# Fitting a minibinder to a Haloferacaceae histidine kinase

A tryptophan on a helix was the landmark of this site, with arginines nearby and a patch of strands and loops alongside. The target was a histidine kinase from Haloferacaceae, possibly just one domain of it, and the starting design was a 63-residue minibinder.

Target sequence: MAELGDDETPDVERIAGEADRRREAWGATLDDMTAMADEFEADGWETVRIPAGDSGPFGPSSGKGDEGAFGLAYVIPGDKAETVADLFEATSFPEYEVYRAENDGRVYMVTALFSPDAETAIFLAGAWDLREALECATVAVEEGQMYTYLQKLDGTVVGVVEHDDPEKFFPNLDAIRRYAPNSDDEDEGDEN

Starting binder: RFYYFDLYVKIAKKIKITAKGDIIFYLEDGRFVVSYDNQADFYDKDFNELDLSELFKILREAQ

Backbone model:
């Protein structure tokens, strides 16, 4: 069995190099989330900081939710999920921001959800592969809407927030559309 | 401590810690998880990256 750190094969070197870059990018993402949350707390807000275990865009073909639901799902730890469920019962999060960076084909993201009435913010840190975004990004642009889903490991959805600006979530919509031949077909005849 | 540490330990056949503090969990079939903080990457025995959603299906079943 080949293990990381054993031989200096090209595959071992590639995985070690990717892990180094990903660790650095993820660490920077968590530092940014912490700094944002600390600043809100200094202003009197309560914060919930959630580094997601798995996150990513999903499209209508996934079968998640009603009527061809789509959005960005964050799988969060069970204790954080209970906190989030309580918050969504007590208040709403009508305001949001998205902070994102690309590193080597991955998107590192902090989604901030704000409840001004409760002076409470939820910060979600996640990382996901841009190639997985195609179906979601296509539908989100068509609908002019985007959604954040907070869910437990077992699939239970504990919160959903609607967003009015899908372009905040997808850094390369034109690049993503290159993987959707129907969109490319629509543009082939007019290169203005 | 990583959020899913107990589940990773439960599914792992062997665990290694790198000099940089990453934890590697090897499954019985040779697939492995490279864990750093609460983030992870998933690989098959031939070092091809697998979707992280496949790992989380395994974790869900191990609960």
């Amino acid at each position: 069995m080949a293990e990381l750190g054993d031989d200096e094969t090209p595959d071992v070197e590639r995985i070690a190099g990717e892990a180094d870059r990903r660790r650095e990018a993820w660490g920077a993402t968590l530092d940014d989330m912490t700094a944002m949350a600390d600043e809100f707390e200094a202003d009197g807000w309560e914060t919930v900081r959630i580094p997601a275990g798995d996150s990513g865009p999903f499209g209508p073909s996934s079968g998640k939710g009603d009527e061809g639901a789509f959005g960005l799902a964050y799988v969060i730890p069970g204790d954080k999920a209970e906190t989030v469920a309580d918050l969504f019962e007590a208040t709403s999060f009508p305001e949001y921001e998205v902070y994102r960076a690309e590193n080597d084909g991955r998107v590192y993201m902090v989604t901030a959800l704000f409840s001004p009435d409760a002076e409470t913010a939820i910060f979600l840190a996640g990382a996901w592969d841009l190639r997985e975004a195609l179906e979601c990004a296509t539908v989100a642009v068509e609908e002019g809407q985007m959604y954040t889903y907070l869910q437990k490991l077992d699939g239970t959805v504990v919160g959903v927030v609607e967003h009015d600006d899908p372009e905040k979530f997808f850094p390369n919509l034109d690049a993503i559309r290159r993987y959707a031949p129907n969109s490319d077909d629509e543009d082939e005849g007019d290169e203005n | 401590r990583f959020y899913y540490f107990d589940l990773y330990v439960k599914i792992a056949k062997k665990i290694k810690i790198t000099a940089k503090g990453d934890i590697i969990f090897y499954l019985e079939d040779g697939r492995f998880v490279v864990s750093y903080d609460n983030q992870a990457d998933f690989y098959d025995k031939d070092f091809n990256e697998l979707d992280l959603s496949e790992l989380f299906k395994i974790l869900r079943e191990a609960q």

All structures and all shifts in binding came from computation, not experiment. Each mutant was compared with its parent, the best design up to that point. Substituted residues always belong to the binder.

Mutant 1. Gln39Leu changed a residue in the binder's fourth strand that rested against target Trp26. Predicted affinity stayed near the parent's, and the parent was kept. Leucine also lay against Trp26, suggesting that this contact did not need glutamine's amide.

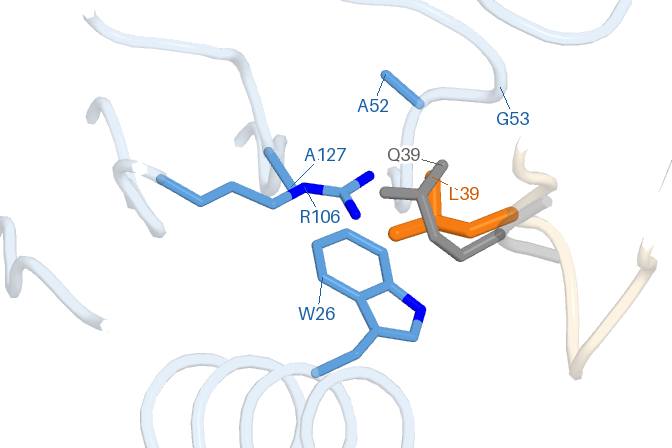
Gln39Leu, with the old side chain gray, the new one orange and target residues, including Trp26, Ala52 and Arg106, blue. Each close-up shows one of several predicted models, with close polar atoms joined by dashes; the description keeps to bonds found in a majority of the models.

Mutant 2. Lys14Leu + Asp22Arg + Asp37Ala + Phe56His replaced, respectively, salt-bridge partners of target Glu3 and Arg23, a loop residue grazing Trp26, and a helix residue covering Gly53, Asp54, Val75 and Leu153. The set left the computed hold looser than the parent's. No reliable bound arrangement emerged. Facing arginine with arginine, or making position 56 more polar, could have hurt, but neither was tested alone.

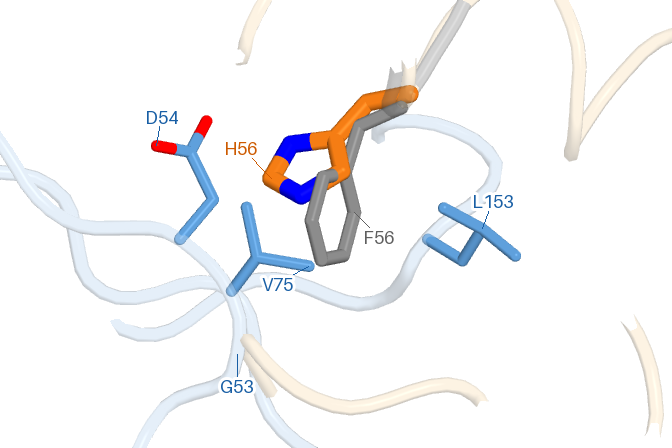
Phe56His beside target Gly53, Asp54, Val75 and Leu153.

Mutant 3. Lys16Arg altered a first-strand residue that formed salt bridges with target Glu3 and Asp6. In modelled binding, mutant and parent roughly tied, so the parent stayed. Arginine only brushed Glu3, which suggested that those bridges contributed little.

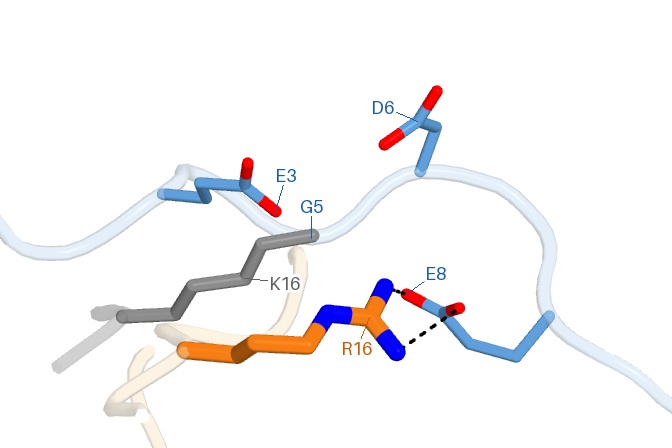
Lys16Arg near target Glu3, Asp6 and Glu8.

Mutant 4. Asp46Asn neutralized a loop residue with no lasting target contact. Expected affinity was essentially maintained, and the substitution was not adopted. Asparagine found no steady partner either, and binder Arg60 lost its hydrogen bond to the backbone of target Leu153 at no evident cost.

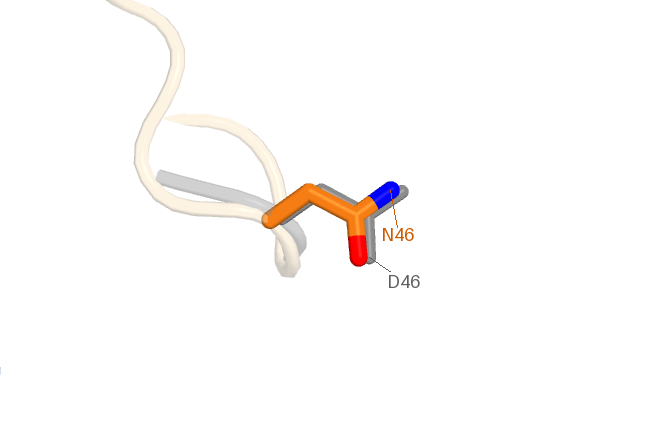
Asp46Asn, with no target residue close enough to draw.

Mutant 5. Gln63Tyr put a ring on the binder's last residue, which leaned on target Leu153. It loosened the predicted grip relative to the parent. The mutant could not be placed with confidence, so no contacts explained the loss, though the ring may have been too bulky.

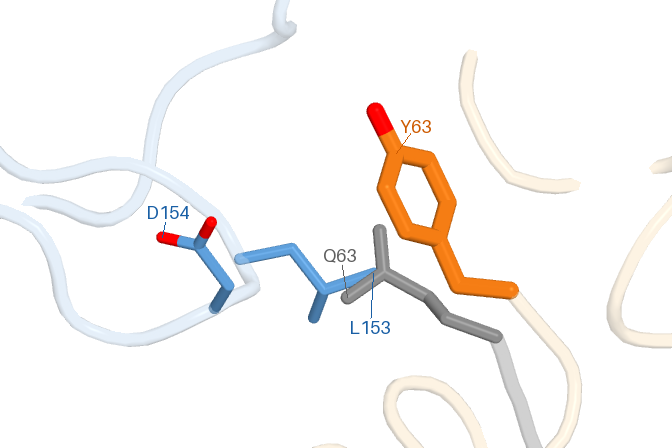
Gln63Tyr beside target Leu153 and Asp154.

Mutant 6. Lys20Asn shortened a loop residue that lay against target Asp20 and formed a salt bridge with it. The parent had the advantage in computed binding. The mutant's position was uncertain, but a neutral amide cannot form a salt bridge, and that loss plausibly mattered.

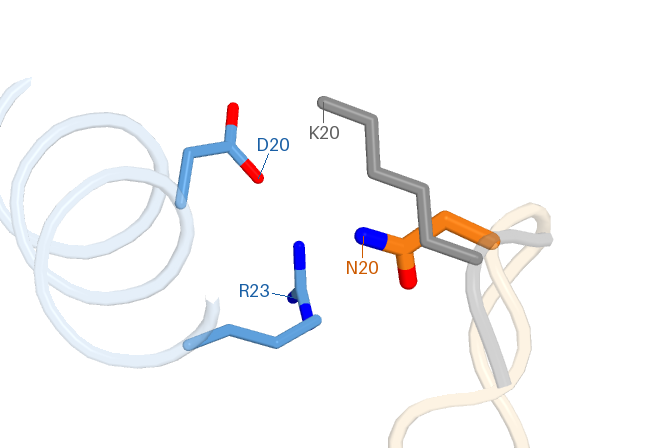
Lys20Asn near target Asp20 and Arg23.

Mutant 7. Tyr3Ile + Ile24Tyr + Tyr36Leu + Gln39Leu changed a loop residue touching target Pro51 and Pro77, and strand residues touching, in turn, Leu4, the Arg22 and Arg23 pair, and Trp26. Predicted affinity fell below the parent's. No dependable complex was obtained. Since Gln39Leu alone had been tolerated, suspicion fell on the other substitutions or on the combination.

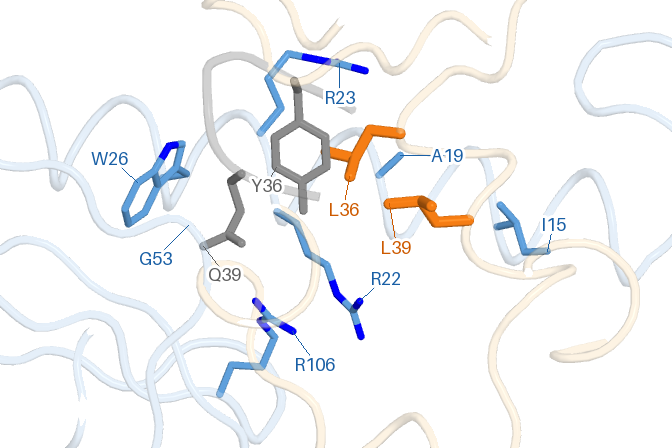
Tyr36Leu + Gln39Leu near target Arg22, Arg23 and Trp26.

Mutant 8. Phe47Val trimmed a loop residue that nestled among target Ala2, Asp11, Val12 and Ile15 while its backbone hydrogen-bonded to Arg14. The modelled hold became weaker than the parent's. The binding geometry was unresolved. Valine branches close to the backbone and may have suited this loop poorly.

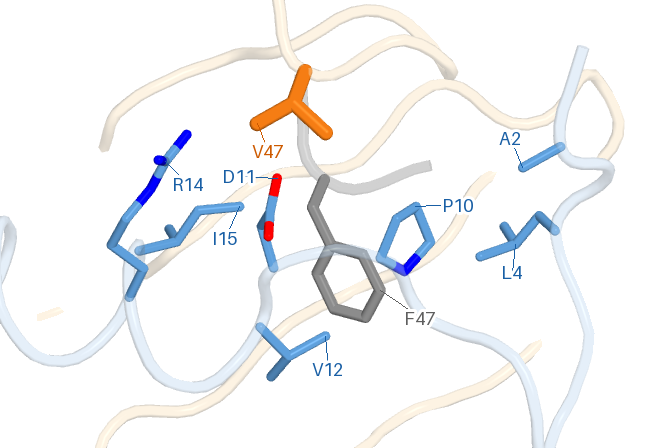
Phe47Val among target Asp11, Val12, Arg14 and Ile15.

Mutant 9. Lys14Glu + Lys16Arg + Gln39Leu + Phe47Lys changed both lysines paired with target Glu3, the glutamine on Trp26 and the ring beside Val12 and Ile15. Predicted binding favored the parent. There was no trustworthy placement to inspect. Lys16Arg and Gln39Leu had each been neutral, so the likelier causes were an acid facing Glu3 or a charge entering a partly nonpolar patch.

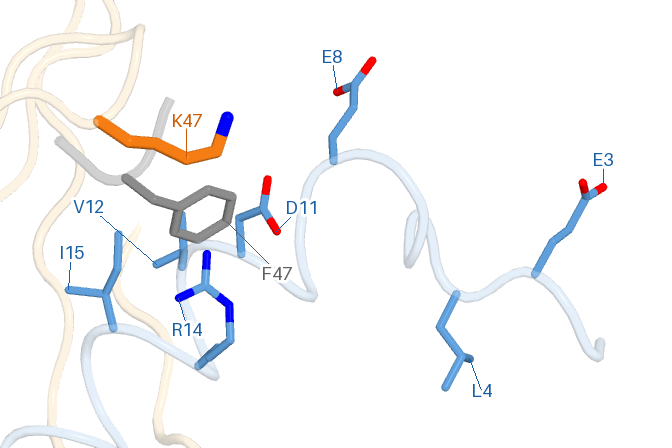
Phe47Lys among target Asp11, Val12, Arg14 and Ile15.

Mutant 10. Glu49Asp shortened a loop acid that bridged to target Arg22 while lying near the like-charged Glu18. Computed affinity decreased relative to the parent. The mutant's contacts could not be established. Because charge was conserved, the reach of glutamate's extra methylene was probably what counted.

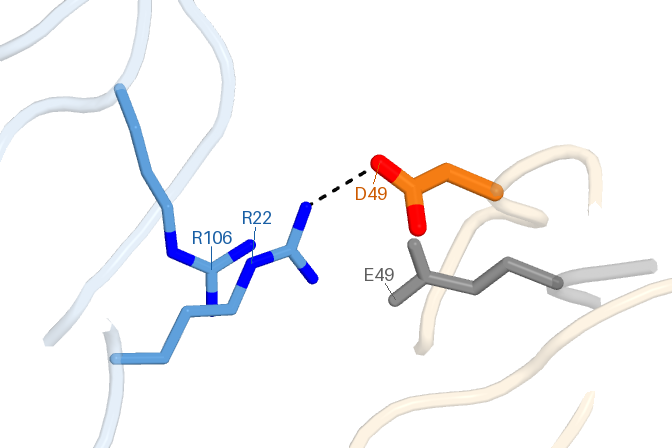
Glu49Asp near target Arg22 and Arg106.

Mutant 11. Phe47Gly removed the side chain that lay among target Ala2, Asp11, Val12 and Ile15. It tightened the predicted hold, and this mutant became the parent. Glycine kept the backbone hydrogen bond to target Arg14. Binder Lys14 and Lys16 gained salt bridges to target Glu8, with Lys14 giving up its bridge to Glu3. Since valine had done harm, smaller size alone was a poor explanation. Glycine's backbone freedom may have let the loop and the target's N-terminal stretch settle together.

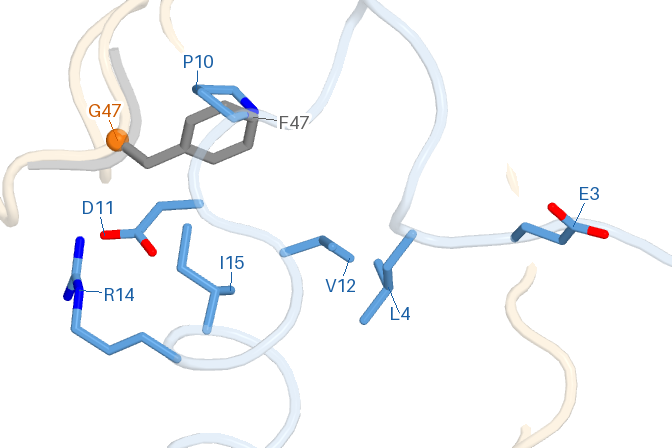
Phe47Gly among target Asp11, Val12, Arg14 and Ile15.

Mutant 12. Lys20Tyr + Tyr36Trp + Asn38Phe + Leu59Phe replaced the partner of target Asp20, the ring on Arg22 and Arg23, a loop residue skimming Trp26 and Ala52, and a helix residue on Leu153. The advantage in modelled binding went to the parent. The binder sat differently, with its Tyr20 against target Trp26, Gly53 and Ala127 and hydrogen-bonded to the Ala52 backbone. The other new rings made little or no contact, so one new anchor apparently did not repay the losses.

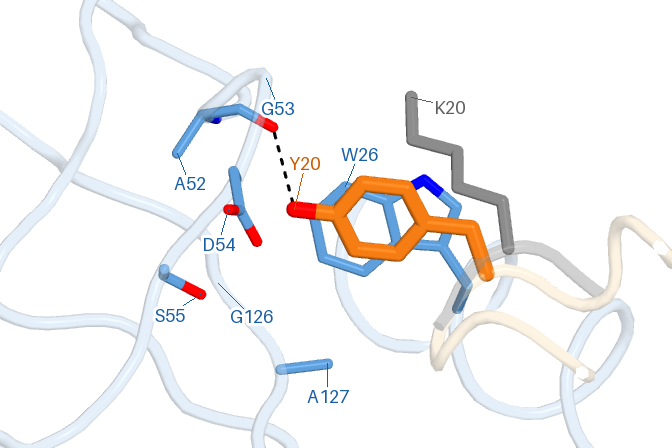
Lys20Tyr with target Trp26, Ala52, Gly53 and Ala127.

Mutant 13. Asp37Met changed a loop residue whose backbone hydrogen-bonded to target Trp26. Predicted affinity rose far above the parent's, and the substitution was carried forward. Methionine kept that bond and spread across target Arg23, Trp26 and Gly27. Binder Tyr4 meanwhile traded target Gly53 for Leu153 and a hydrogen bond to the Ile76 backbone. A glycine leaves a hollow on a helix surface, and a flexible, nonpolar side chain probably filled this one much better than a short acid could.

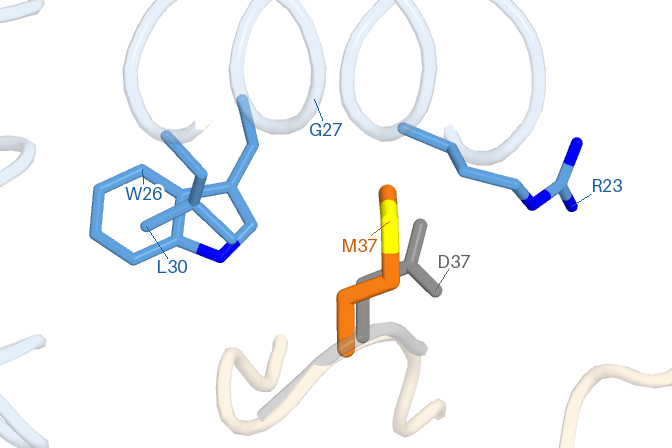
Asp37Met beside target Arg23, Trp26, Gly27 and Leu30.

Mutant 14. Tyr43Phe took the hydroxyl from a fourth-strand residue that touched target Ile15 and, in this parent, hydrogen-bonded to Glu18. It left the computed hold far looser. The ring still met Ile15, but the hydrogen bond was gone, and binder Lys14 and Tyr26 lost contact with target Glu8. The hydroxyl seemed to help align this end of the interface.

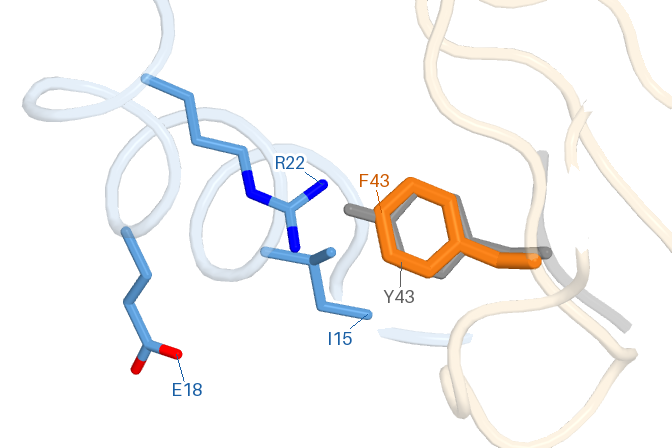
Tyr43Phe near target Ile15, Glu18 and Arg22.

Mutant 15. Asp22Ile replaced the second-strand acid paired with target Arg23. In predicted binding, the parent won by a wide margin. Isoleucine lay against target Ala19 and Arg23, but the salt bridge disappeared, as did the one between binder Lys14 and target Glu8. In this background, the added nonpolar contact apparently could not make up for the lost charge pairs.

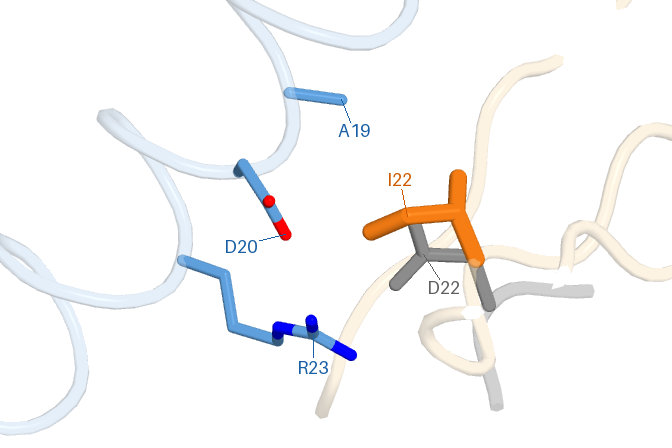
Asp22Ile beside target Ala19, Asp20 and Arg23.

Mutant 16. Ser35Ala altered a third-strand residue with no persistent target contact. Expected affinity dropped relative to the parent. Alanine did not engage the target either. Binder Tyr3 gained a hydrogen bond to the target backbone and Tyr4 lost one, but the contacts offered no clear explanation.

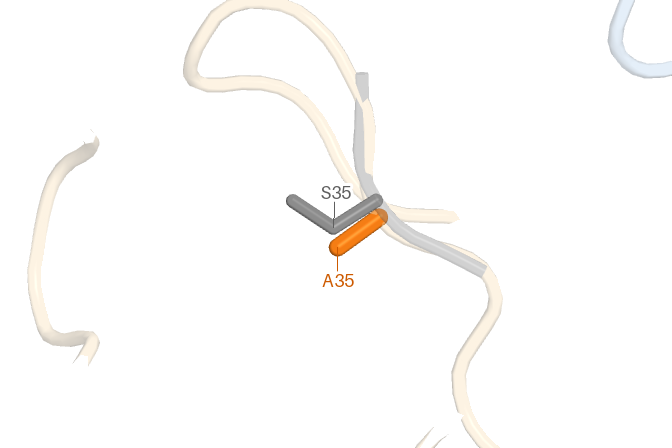
Ser35Ala, with no target residue within drawing distance.

Mutant 17. Leu52Asn changed a second-helix residue that lightly touched target Gly53 and Asp54. The modelled hold remained about as it was, and the parent was retained. Asparagine merely grazed Asp54, while polar contacts gained and lost elsewhere seemed to cancel.

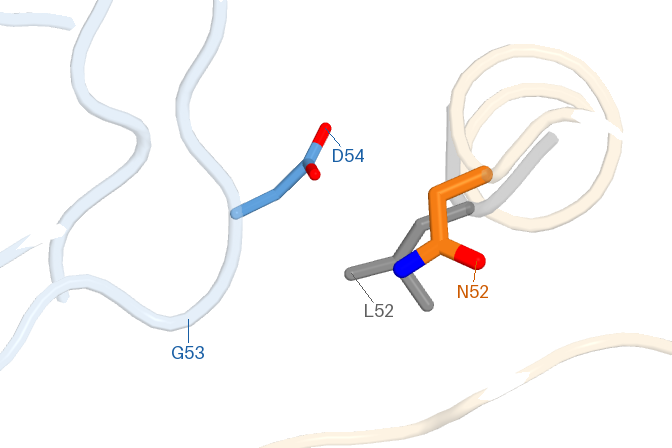
Leu52Asn near target Gly53 and Asp54.

Mutant 18. Asp22Ile + Phe42Leu + Asp51Pro + Leu52Asn replaced the partner of target Arg23, a strand residue without steady target contact, a loop acid near Glu132, and the leucine skimming Gly53 and Asp54. The mutant had the advantage in predicted binding, and all four substitutions were kept. Binder Ile22 met target Ala19, Pro51 just reached target Glu132, and Asn52 hydrogen-bonded to target Asp54. Alone, Asp22Ile had been very damaging and Leu52Asn neutral, so context evidently mattered. Relief of repulsion from Glu132, a stiffer loop or repacking around position 42 could have helped, but none was isolated.

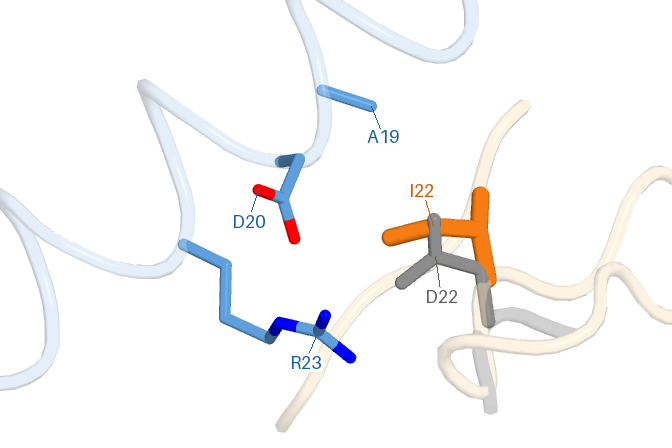
Asp22Ile with target Ala19, Asp20 and Arg23.

Mutant 18 was the best design overall and was predicted to bind far better than the starting binder. It carried Asp22Ile + Asp37Met + Phe42Leu + Phe47Gly + Asp51Pro + Leu52Asn.

Final binder: RFYYFDLYVKIAKKIKITAKGIIIFYLEDGRFVVSYMNQADLYDKDGNELPNSELFKILREAQ

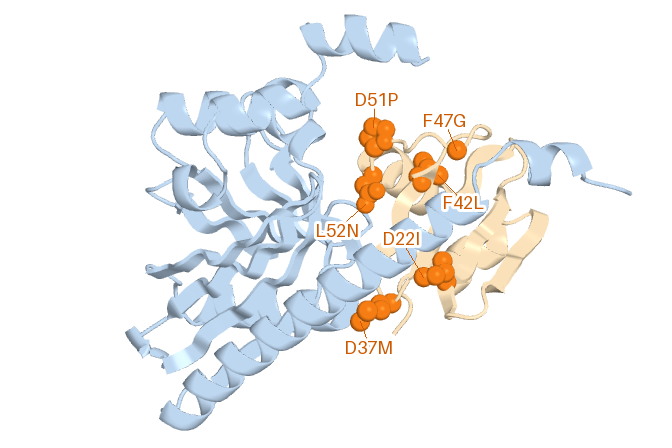
The whole final complex, with the target pale blue, the binder pale orange and side chains that differ from the start as orange spheres.

Above all, the predictions favored a flexible, nonpolar methionine at binder position 37, lying across target Arg23, Trp26 and Gly27, with binder Tyr36, Asn38 and Gln39 completing the cover of that helix. They also favored glycine at 47 and a ring bearing a hydroxyl at 43. On the neighboring patch, binder Tyr3 met target Pro77, and Tyr4, Phe56 and Leu59 gathered around target Leu153, although none of these was tested singly.

Among charged residues, the predictions favored a lysine at 20 for target Asp20 and a full-length glutamate at 49, which joined binder Asp41 in pairing with the target's arginines. They disfavored valine at 47, tyrosine at 63, alanine at 35 and the combined aromatic substitutions at 20, 36, 38 and 59. Isoleucine at 22 was accepted only alongside the changes at 42, 51 and 52; without them, the predictions strongly preferred an acid facing target Arg23.